Client: The target is UPF0346 protein SAMN02745116_01507, from Bacilli: MGRSFYHYLMSERNPKGHTTASVLANLVDKDISFPKHSEEYEEVSSYLELEGYLPSMSLFDEVWAEYLEKNK

The starting antibody Fv, numbered sequentially along each chain, is: VH: EVQLVQSGAEVKKPGASVKVSCKASGYDFTFDYIHWVRQAPGQGLEWIGYIFPVYDAATYRRKFQGRVTMTADTSTSTVYMELSSLRSEDTAVYYCARRGSIYTHFDYWGQGTLVTVSS VL: DVQVTQSPSSLSASVGDRVTITCRSSQSIYYSDRKRDRSWYLHKPGKAPQLLIYEASNRASGVPDRFSGSGSGTDFTLTISSLQPEDFATYYCQQRRRTPRTFGQGTKVEIK

Computed backbone of the complex, before any changes:
Amino acid sequence: MGRSFYHYLMSERNPKGHTTASVLANLVDKDISFPKHSEEYEEVSSYLELEGYLPSMSLFDEVWAEYLEKNK
Amino acid sequence: EVQLVQSGAEVKKPGASVKVSCKASGYDFTFDYIHWVRQAPGQGLEWIGYIFPVYDAATYRRKFQGRVTMTADTSTSTVYMELSSLRSEDTAVYYCARRGSIYTHFDYWGQGTLVTVSS
Amino acid sequence: DVQVTQSPSSLSASVGDRVTITCRSSQSIYYSDRKRDRSWYLHKPGKAPQLLIYEASNRASGVPDRFSGSGSGTDFTLTISSLQPEDFATYYCQQRRRTPRTFGQGTKVEIK
Repeated sequence: MGRSFYHYLMSERNPKGHTTASVLANLVDKDISFPKHSEEYEEVSSYLELEGYLPSMSLFDEVWAEYLEKNK
Repeated sequence: EVQLVQSGAEVKKPGASVKVSCKASGYDFTFDYIHWVRQAPGQGLEWIGYIFPVYDAATYRRKFQGRVTMTADTSTSTVYMELSSLRSEDTAVYYCARRGSIYTHFDYWGQGTLVTVSS
Repeated sequence: DVQVTQSPSSLSASVGDRVTITCRSSQSIYYSDRKRDRSWYLHKPGKAPQLLIYEASNRASGVPDRFSGSGSGTDFTLTISSLQPEDFATYYCQQRRRTPRTFGQGTKVEIK
């Protein structure tokens, strides 16, 4: 049973952390509309591009790669 | 209380560069954006771009791409906007403004910095 | 780029008047109503701009209830129900798209 991307992010959340995952997690944590159950790159990627609150989509792609590596 | 305090007025010649500072206080500088907006004489507000300080990551309006650079110094809670190859039409009051993390509006503004470009 | 047009560009009014300013974008900004992308600012010469309305209809802290915002889609309005002496200023709407942010050209509200 894999984790959703959101649940992975929340496990990486650190309010004072400056890792890429922590930064993304802190932003997403404030977004009540985030697709919390998704495991699909295109669904999450399209959502984040539309919302536009990330400093760049490179941040997301980096964290997604970590998610895939750790979510076997 | 949240404050954004900008550097003082500047007079420059065409072709020079100007670097305006914006020092933030009263909040966690790390996760909020700083945007830059200018107003030329007799004109409205014009958005320039933003910086996300924790990554020193900036995005610029296409019109300014190649002439503007924004940087952050998290140790002093200060962002900088540098505009190069100045022209007379760059004469304006330059403002920094805070945008909270995922929000879209500017809740706090700096006092403005007048940059005058004259030959 | 999305163009944002305010109407009127200027107006003259007396204390106590009801004032309405409209803001129209050149295209629908997304697939749904994006009220969260609309804000209004007040700007007086020599002062920093001040947030009045965010997310189309929410008053910012300390903003009197004579100010209200409404609308959806491409059309948004700011209403001042009874103009006060301190309300003579230039008003700007802002809209956000995923790409560049844009302000309206401004509406100058003058006495008389």

Consultant: All structures and outcomes here are computed predictions, and none has been confirmed by experiment.

Client: What happens with glycine in place of VH Ile102 and lysine in place of VL Arg98?

Consultant: Predicted binding is weaker than for the starting design. CDR-H3 loses a branched hydrophobic side chain, while CDR-L3 keeps its positive charge. Neither Fv has a reliable placement on the target, so I cannot name a lost contact or separate the two effects.

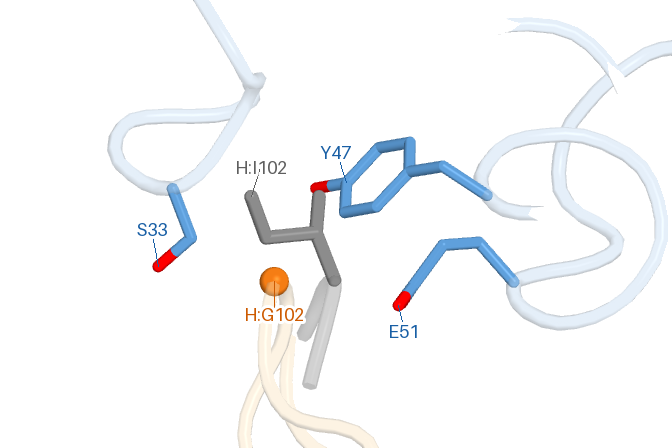
Glycine (orange) in place of VH Ile102 (gray), with the old binder overlaid on the new pose and target Ser33, Tyr47 and Glu51 in blue. Each close-up shows one of several predicted models, with close polar atoms joined by dashes; the discussion ignores those that don't recur across predictions.

Client: And isoleucine in place of VH Arg99?

Consultant: The predicted effect is negative. This CDR-H3 position gives up its charge and its side-chain hydrogen bond donors, but the binding geometry is too uncertain to say which matters.

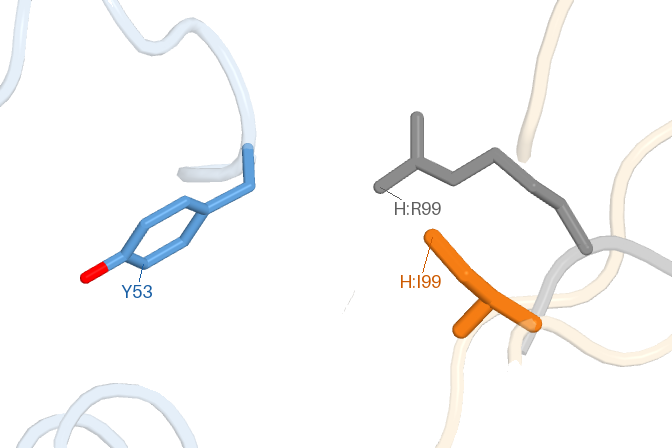
Isoleucine in place of VH Arg99, shown with target Tyr53.

Client: What about asparagine in place of VL Arg36?

Consultant: That design is predicted to bind more weakly than the start. Asparagine is shorter and neutral, so CDR-L1 may miss arginine's reach or charge, though no dependable contacts confirm this.

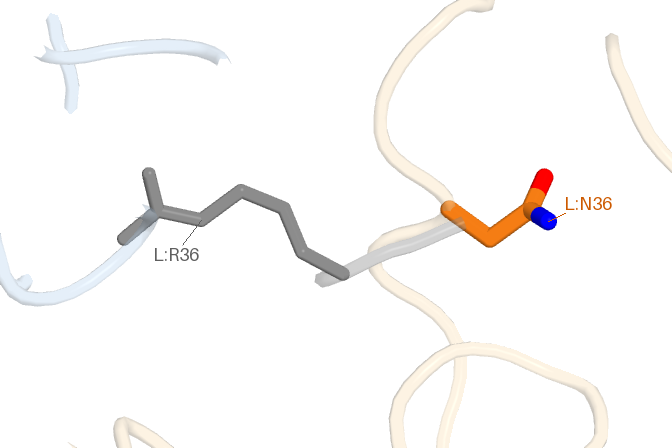
Asparagine in place of VL Arg36, with the old binder overlaid on the new pose.

Client: How does asparagine fare in place of VH Tyr33?

Consultant: Predicted binding is weaker. A small amide replaces a broad aromatic ring in CDR-H1. How either version meets the target remains unresolved.

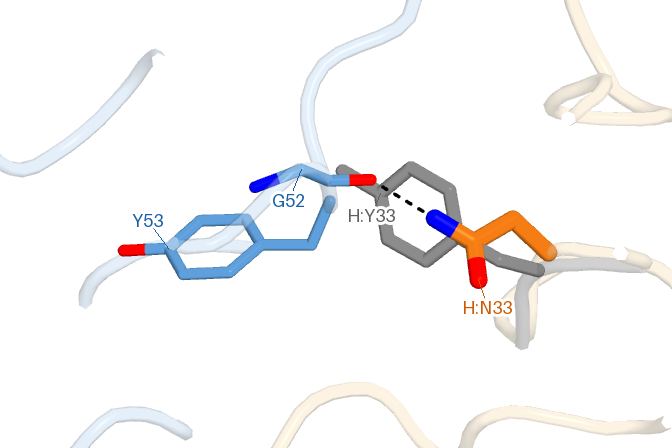
Asparagine in place of VH Tyr33, overlaid on the new pose with target Gly52 and Tyr53.

Client: And isoleucine in place of VL Arg36?

Consultant: The predicted effect is negative. Both a polar and a hydrophobic replacement now fall short, which suggests that this CDR-L1 position benefits from a long, positive side chain. There is still no trustworthy geometry to check that against.

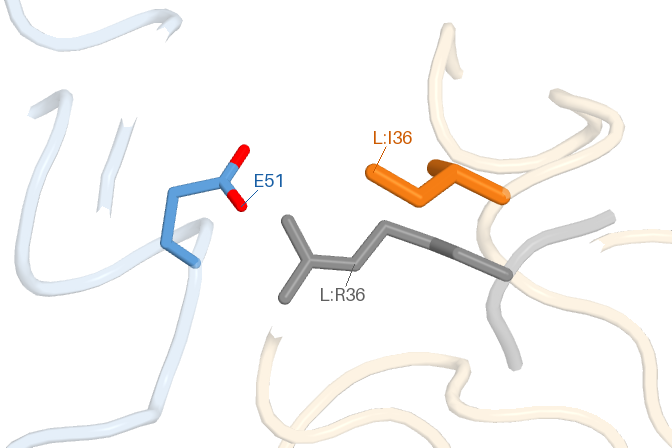
Isoleucine in place of VL Arg36, shown with target Glu51.

Client: What about asparagine in place of VH Thr30, with phenylalanine in place of VL Arg34?

Consultant: This design is predicted to bind more weakly. CDR-H1 trades one small polar residue for another, and CDR-L1 trades a charge for a ring. With the interface undefined, either could be responsible.

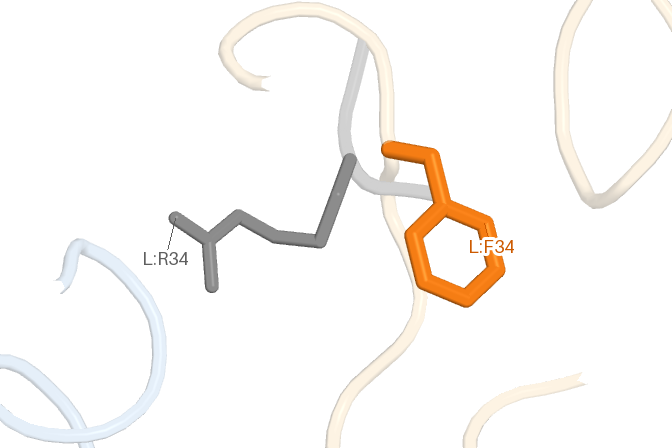
Phenylalanine in place of VL Arg34, with the old binder superimposed on the new pose.

Client: What does tryptophan do in place of VH Tyr33?

Consultant: Predicted binding is weaker. Aromatic character alone is apparently not enough here. Since asparagine also falls short, tyrosine's size or the position of its hydroxyl may matter, although these complexes are too uncertain to show it.

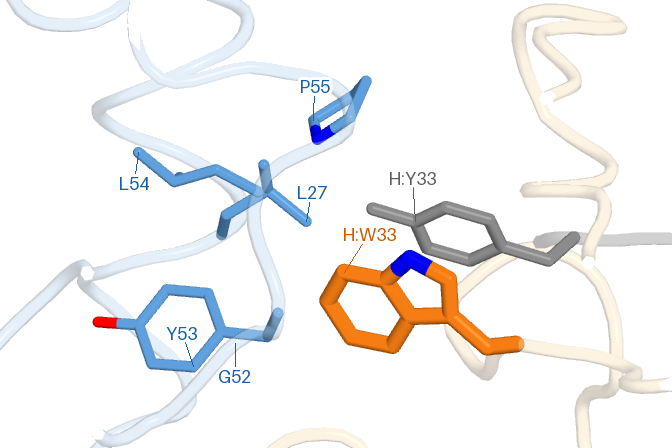
Tryptophan in place of VH Tyr33, with target Leu27, Gly52, Tyr53, Leu54 and Pro55.

Client: And tyrosine in place of VL Arg98?

Consultant: The predicted effect is about neutral. This CDR-L3 position seems to tolerate an uncharged ring, but the Fv still has no convincing placement. The starting design remains the current lead.

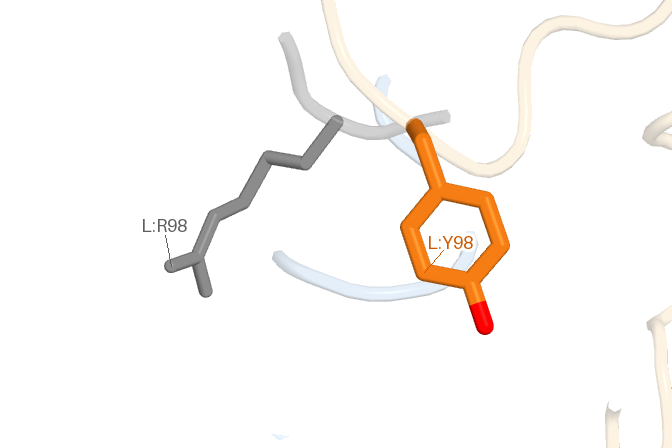
Tyrosine in place of VL Arg98, with the old binder overlaid on the new pose.

Client: What about glycine in place of VH Ile102 on its own?

Consultant: It is predicted to bind more weakly, so this substitution is unfavorable even without the VL lysine. Glycine removes hydrophobic surface and makes a loop more flexible. Either could hurt CDR-H3, and no reliable contacts distinguish them.

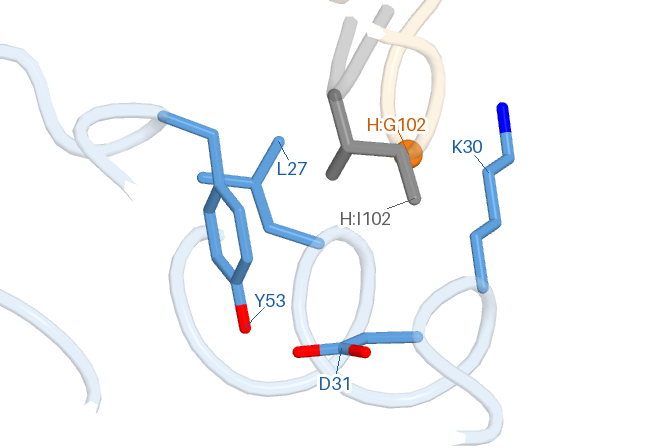
Glycine in place of VH Ile102, with target Leu27, Lys30, Asp31 and Tyr53.

Client: How about isoleucine in place of VH Phe31, with leucine in place of VH Phe52?

Consultant: The predicted effect is negative, and the starting design stays. CDR-H1 and CDR-H2 each exchange a flat ring for a smaller aliphatic group. The binding mode is unsettled, and I cannot assign the loss to either one.

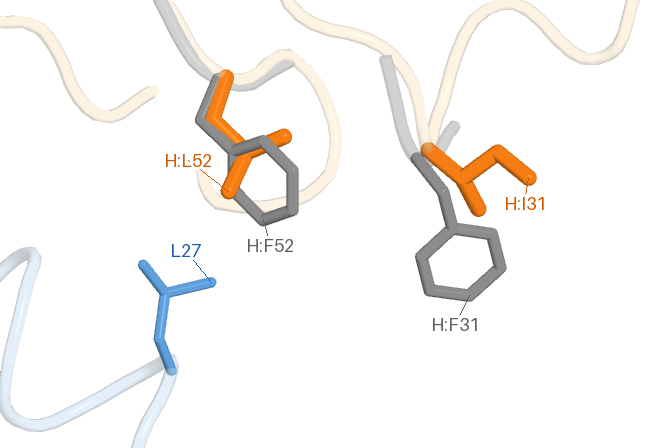
Isoleucine in place of VH Phe31 and leucine in place of VH Phe52, overlaid on the new pose with target Leu27.

Client: And leucine in place of VH Tyr55?

Consultant: Predicted binding is much stronger, and this design becomes the current lead. The Fv now takes a well-defined position, with VH Leu55 in CDR-H2 resting against Val23 on a target helix. A compact aliphatic side chain plausibly suits that small hydrophobic surface better than a long ring with a polar tip. That is an inference, because the tyrosine's own contacts are uncertain.

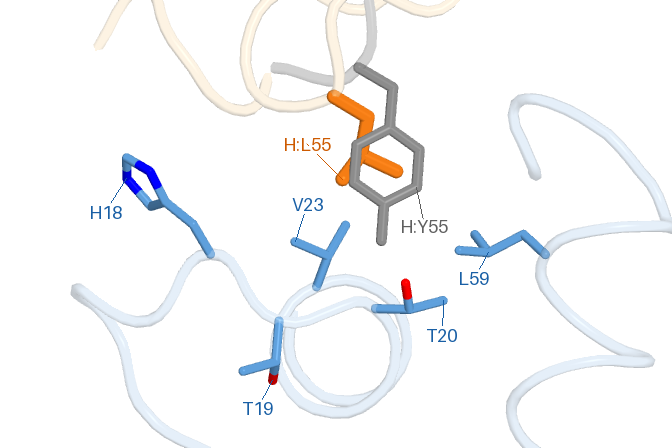
Leucine in place of VH Tyr55, with target His18, Thr19, Thr20, Val23 and Leu59.

Client: On that lead, what does lysine do in place of VH Gly100?

Consultant: The design is predicted to bind much more tightly and becomes the current lead, carrying VH Leu55 and Lys100. Neither glycine nor lysine touches the target consistently, so direct contact does not explain the gain.

Elsewhere, VH Phe31 settles against target loop residues Lys16 and His18, and VH Thr59 gains a hydrogen bond to the backbone of target Pro55. VL Arg34 and Arg36 lose theirs to the backbone of target Leu50 and Glu51, respectively. Replacing a flexible glycine may restrict CDR-H3 and adjust how the whole Fv sits.

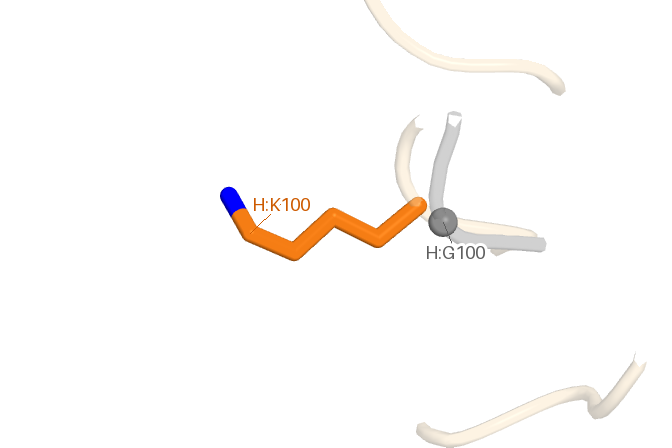
Lysine in place of VH Gly100, with no target residue near enough to be drawn.

Client: What about leucine in place of VH Ile102?

Consultant: Predicted binding is weaker than for the current lead. Both isomers lie against target Leu27, Lys30, Asp31 and Tyr53, so the immediate partners do not account for it.

VH Ser101 gains a hydrogen bond to target Lys30, and VL Arg34 regains its bond to the backbone of target Leu50. However, VH Phe31 leaves target Lys16 and His18, and VH Arg99 loses its hydrogen bond to the backbone of target Tyr53. Isoleucine branches closer to the backbone, which may hold CDR-H3 in a shape that better suits the wider interface.

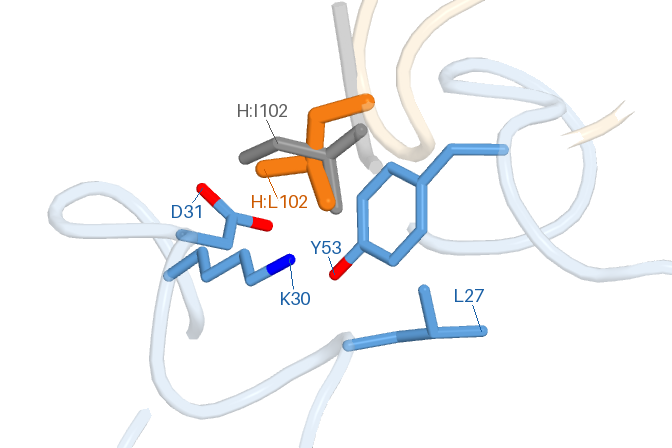
Leucine in place of VH Ile102, with target Leu27, Lys30, Asp31 and Tyr53.

Client: And histidine in place of VH Leu55, with isoleucine in place of VL Tyr31?

Consultant: The predicted effect is strongly negative, so neither is kept. Histidine retains leucine's contact with target Val23, reaches target Thr20 and hydrogen bonds to the backbone of target His18. In CDR-L1, tyrosine leans on target Leu50, whereas isoleucine finds no lasting partner.

VH Phe52 also separates from target Leu27, VH Val54 from target Val23, and VH Arg99 from the backbone of target Tyr53. The new hydrogen bond may be poor compensation for lost hydrophobic packing, but either substitution could drive the decline.

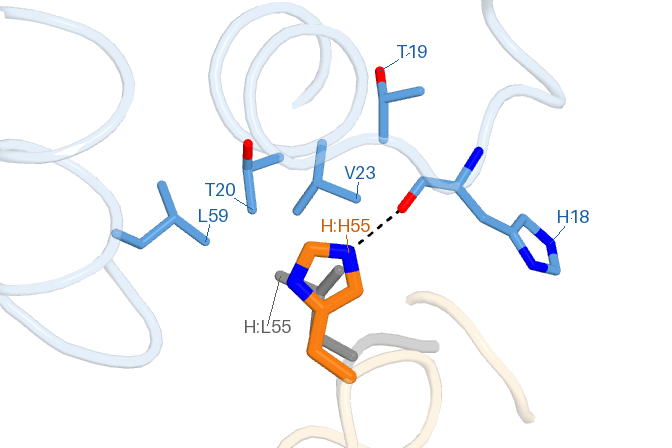
Histidine in place of VH Leu55, with target His18, Thr19, Thr20, Val23 and Leu59.

Client: What happens with histidine in place of VH Val54 and leucine in place of VH Arg99?

Consultant: That design is predicted to bind much more weakly, and the current lead stands. In CDR-H2, histidine touches target His18 and Val23 just as valine does. In CDR-H3, arginine's hydrogen bond to the backbone of target Tyr53 disappears, and leucine makes no regular contact.

VH Phe31 shifts from target Lys16 and His18 to Val23 and Asn26, while VH Thr59 loses its bond to the backbone of target Pro55. The bulkier histidine might displace neighboring loops, or the missing arginine might loosen them; the pair cannot tell us which.

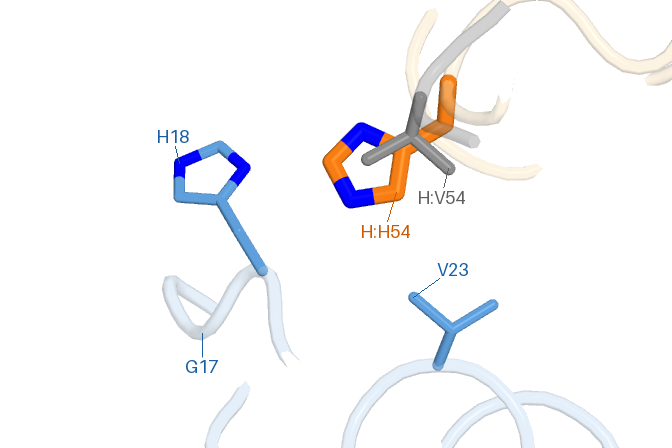
Histidine in place of VH Val54, with target Gly17, His18 and Val23.

Client: How about leucine in place of VH Phe52, with aspartate in place of VL Tyr31?

Consultant: The predicted effect is positive, and both substitutions join the current lead. Each position actually touches less of the target. VH Phe52 spans target Val23, Leu27 and Pro55, while leucine keeps only Pro55. VL Asp31 gives up tyrosine's contact with target Leu50 and forms no stable replacement.

Around them, VH Tyr33 moves its packing from target Pro55 to Tyr53, and VH Tyr50 exchanges a backbone hydrogen bond at target Pro55 for one at Gly52. VH Leu55 reaches target Thr20, while VH Arg99 releases the backbone of target Tyr53.

Smaller side chains may let the neighbors settle more favorably. Neither substitution earns the credit alone, especially as VH Leu52 also appears in the earlier, unfavorable pairing with VH Ile31.

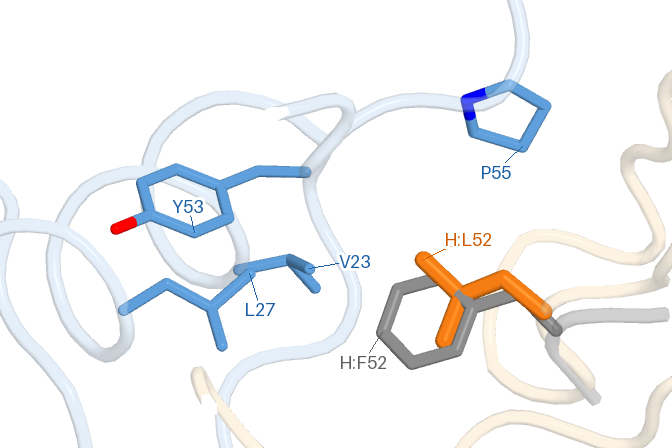
Leucine in place of VH Phe52, with target Val23, Leu27, Tyr53 and Pro55.

Client: And isoleucine in place of VH Val54, with glycine in place of VH Ile102?

Consultant: Predicted binding is much weaker. VH Ile54 keeps valine's contacts with target His18 and Val23, but glycine loses the packing of VH Ile102 against target Leu27, Lys30 and Tyr53. VH Phe31 moves from target Lys16 and His18 to Asn26, and VL Arg34 comes against target Leu50.

Uncovering that hydrophobic patch is a likely cost, consistent with glycine's earlier result alone. The larger residue at VH position 54 may contribute too.

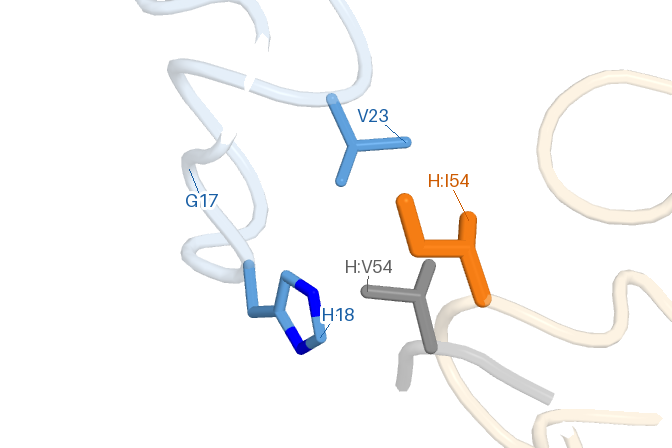
Isoleucine in place of VH Val54, with target Gly17, His18 and Val23.

Client: Which design ranks highest overall?

Consultant: The one with leucine in place of both VH Phe52 and VH Tyr55, lysine in place of VH Gly100 and aspartate in place of VL Tyr31. It is predicted to bind much more tightly than the start, with a confidently modelled interface.

Its sequence is: VH: EVQLVQSGAEVKKPGASVKVSCKASGYDFTFDYIHWVRQAPGQGLEWIGYILPVLDAATYRRKFQGRVTMTADTSTSTVYMELSSLRSEDTAVYYCARRKSIYTHFDYWGQGTLVTVSS VL: DVQVTQSPSSLSASVGDRVTITCRSSQSIYDSDRKRDRSWYLHKPGKAPQLLIYEASNRASGVPDRFSGSGSGTDFTLTISSLQPEDFATYYCQQRRRTPRTFGQGTKVEIK

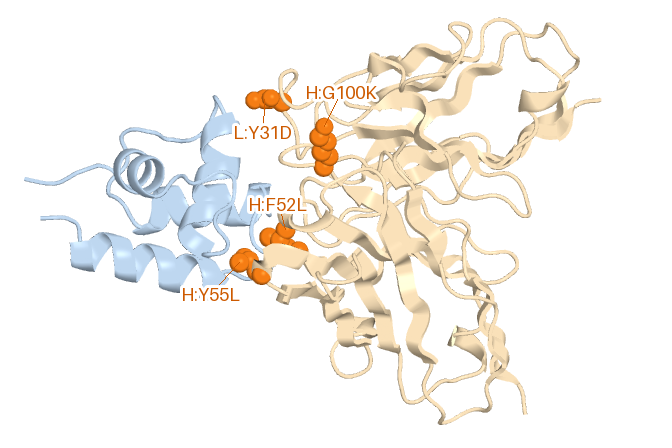
The whole final complex, with the target pale blue, the binder pale orange and the side chains that differ from the start as orange spheres.

Client: So what does this target want from a binder?

Consultant: The predictions favor compact hydrophobic side chains against the target helix that bears Val23. VH Leu55 covers target Thr20 and Val23, VH Val54 meets target His18 and Val23, and VH Ile102 lies against target Leu27, Lys30 and nearby Tyr53. VH Phe31 adds a ring against target Lys16 and His18, a contact that several lower-ranked designs lose.

The target loop from Gly52 to Pro55 suits tyrosines, which can both pack and hydrogen bond. VH Tyr33 bonds to the backbone of target Tyr53, and VH Tyr50 to that of target Gly52 and Leu54. VH Tyr50, Leu52, Ala57 and Thr59 surround target Pro55.

Acidic target Glu51 is met by positive charge, through salt bridges from VL Arg34, Arg36, Arg96 and Arg97. VL Arg96 also bonds to the backbone of target Leu50 and Glu51. Away from direct contact, lysine is strongly favored over glycine at VH position 100.

The predictions argue against tyrosine at VH position 55, glycine or leucine at VH position 102, and aliphatic replacements for VH Arg99. With less structural support, they also disfavor replacing VH Tyr33 or VL Arg36. Larger residues at VH position 54 and histidine at VH position 55 deserve caution, though that evidence comes only from paired substitutions.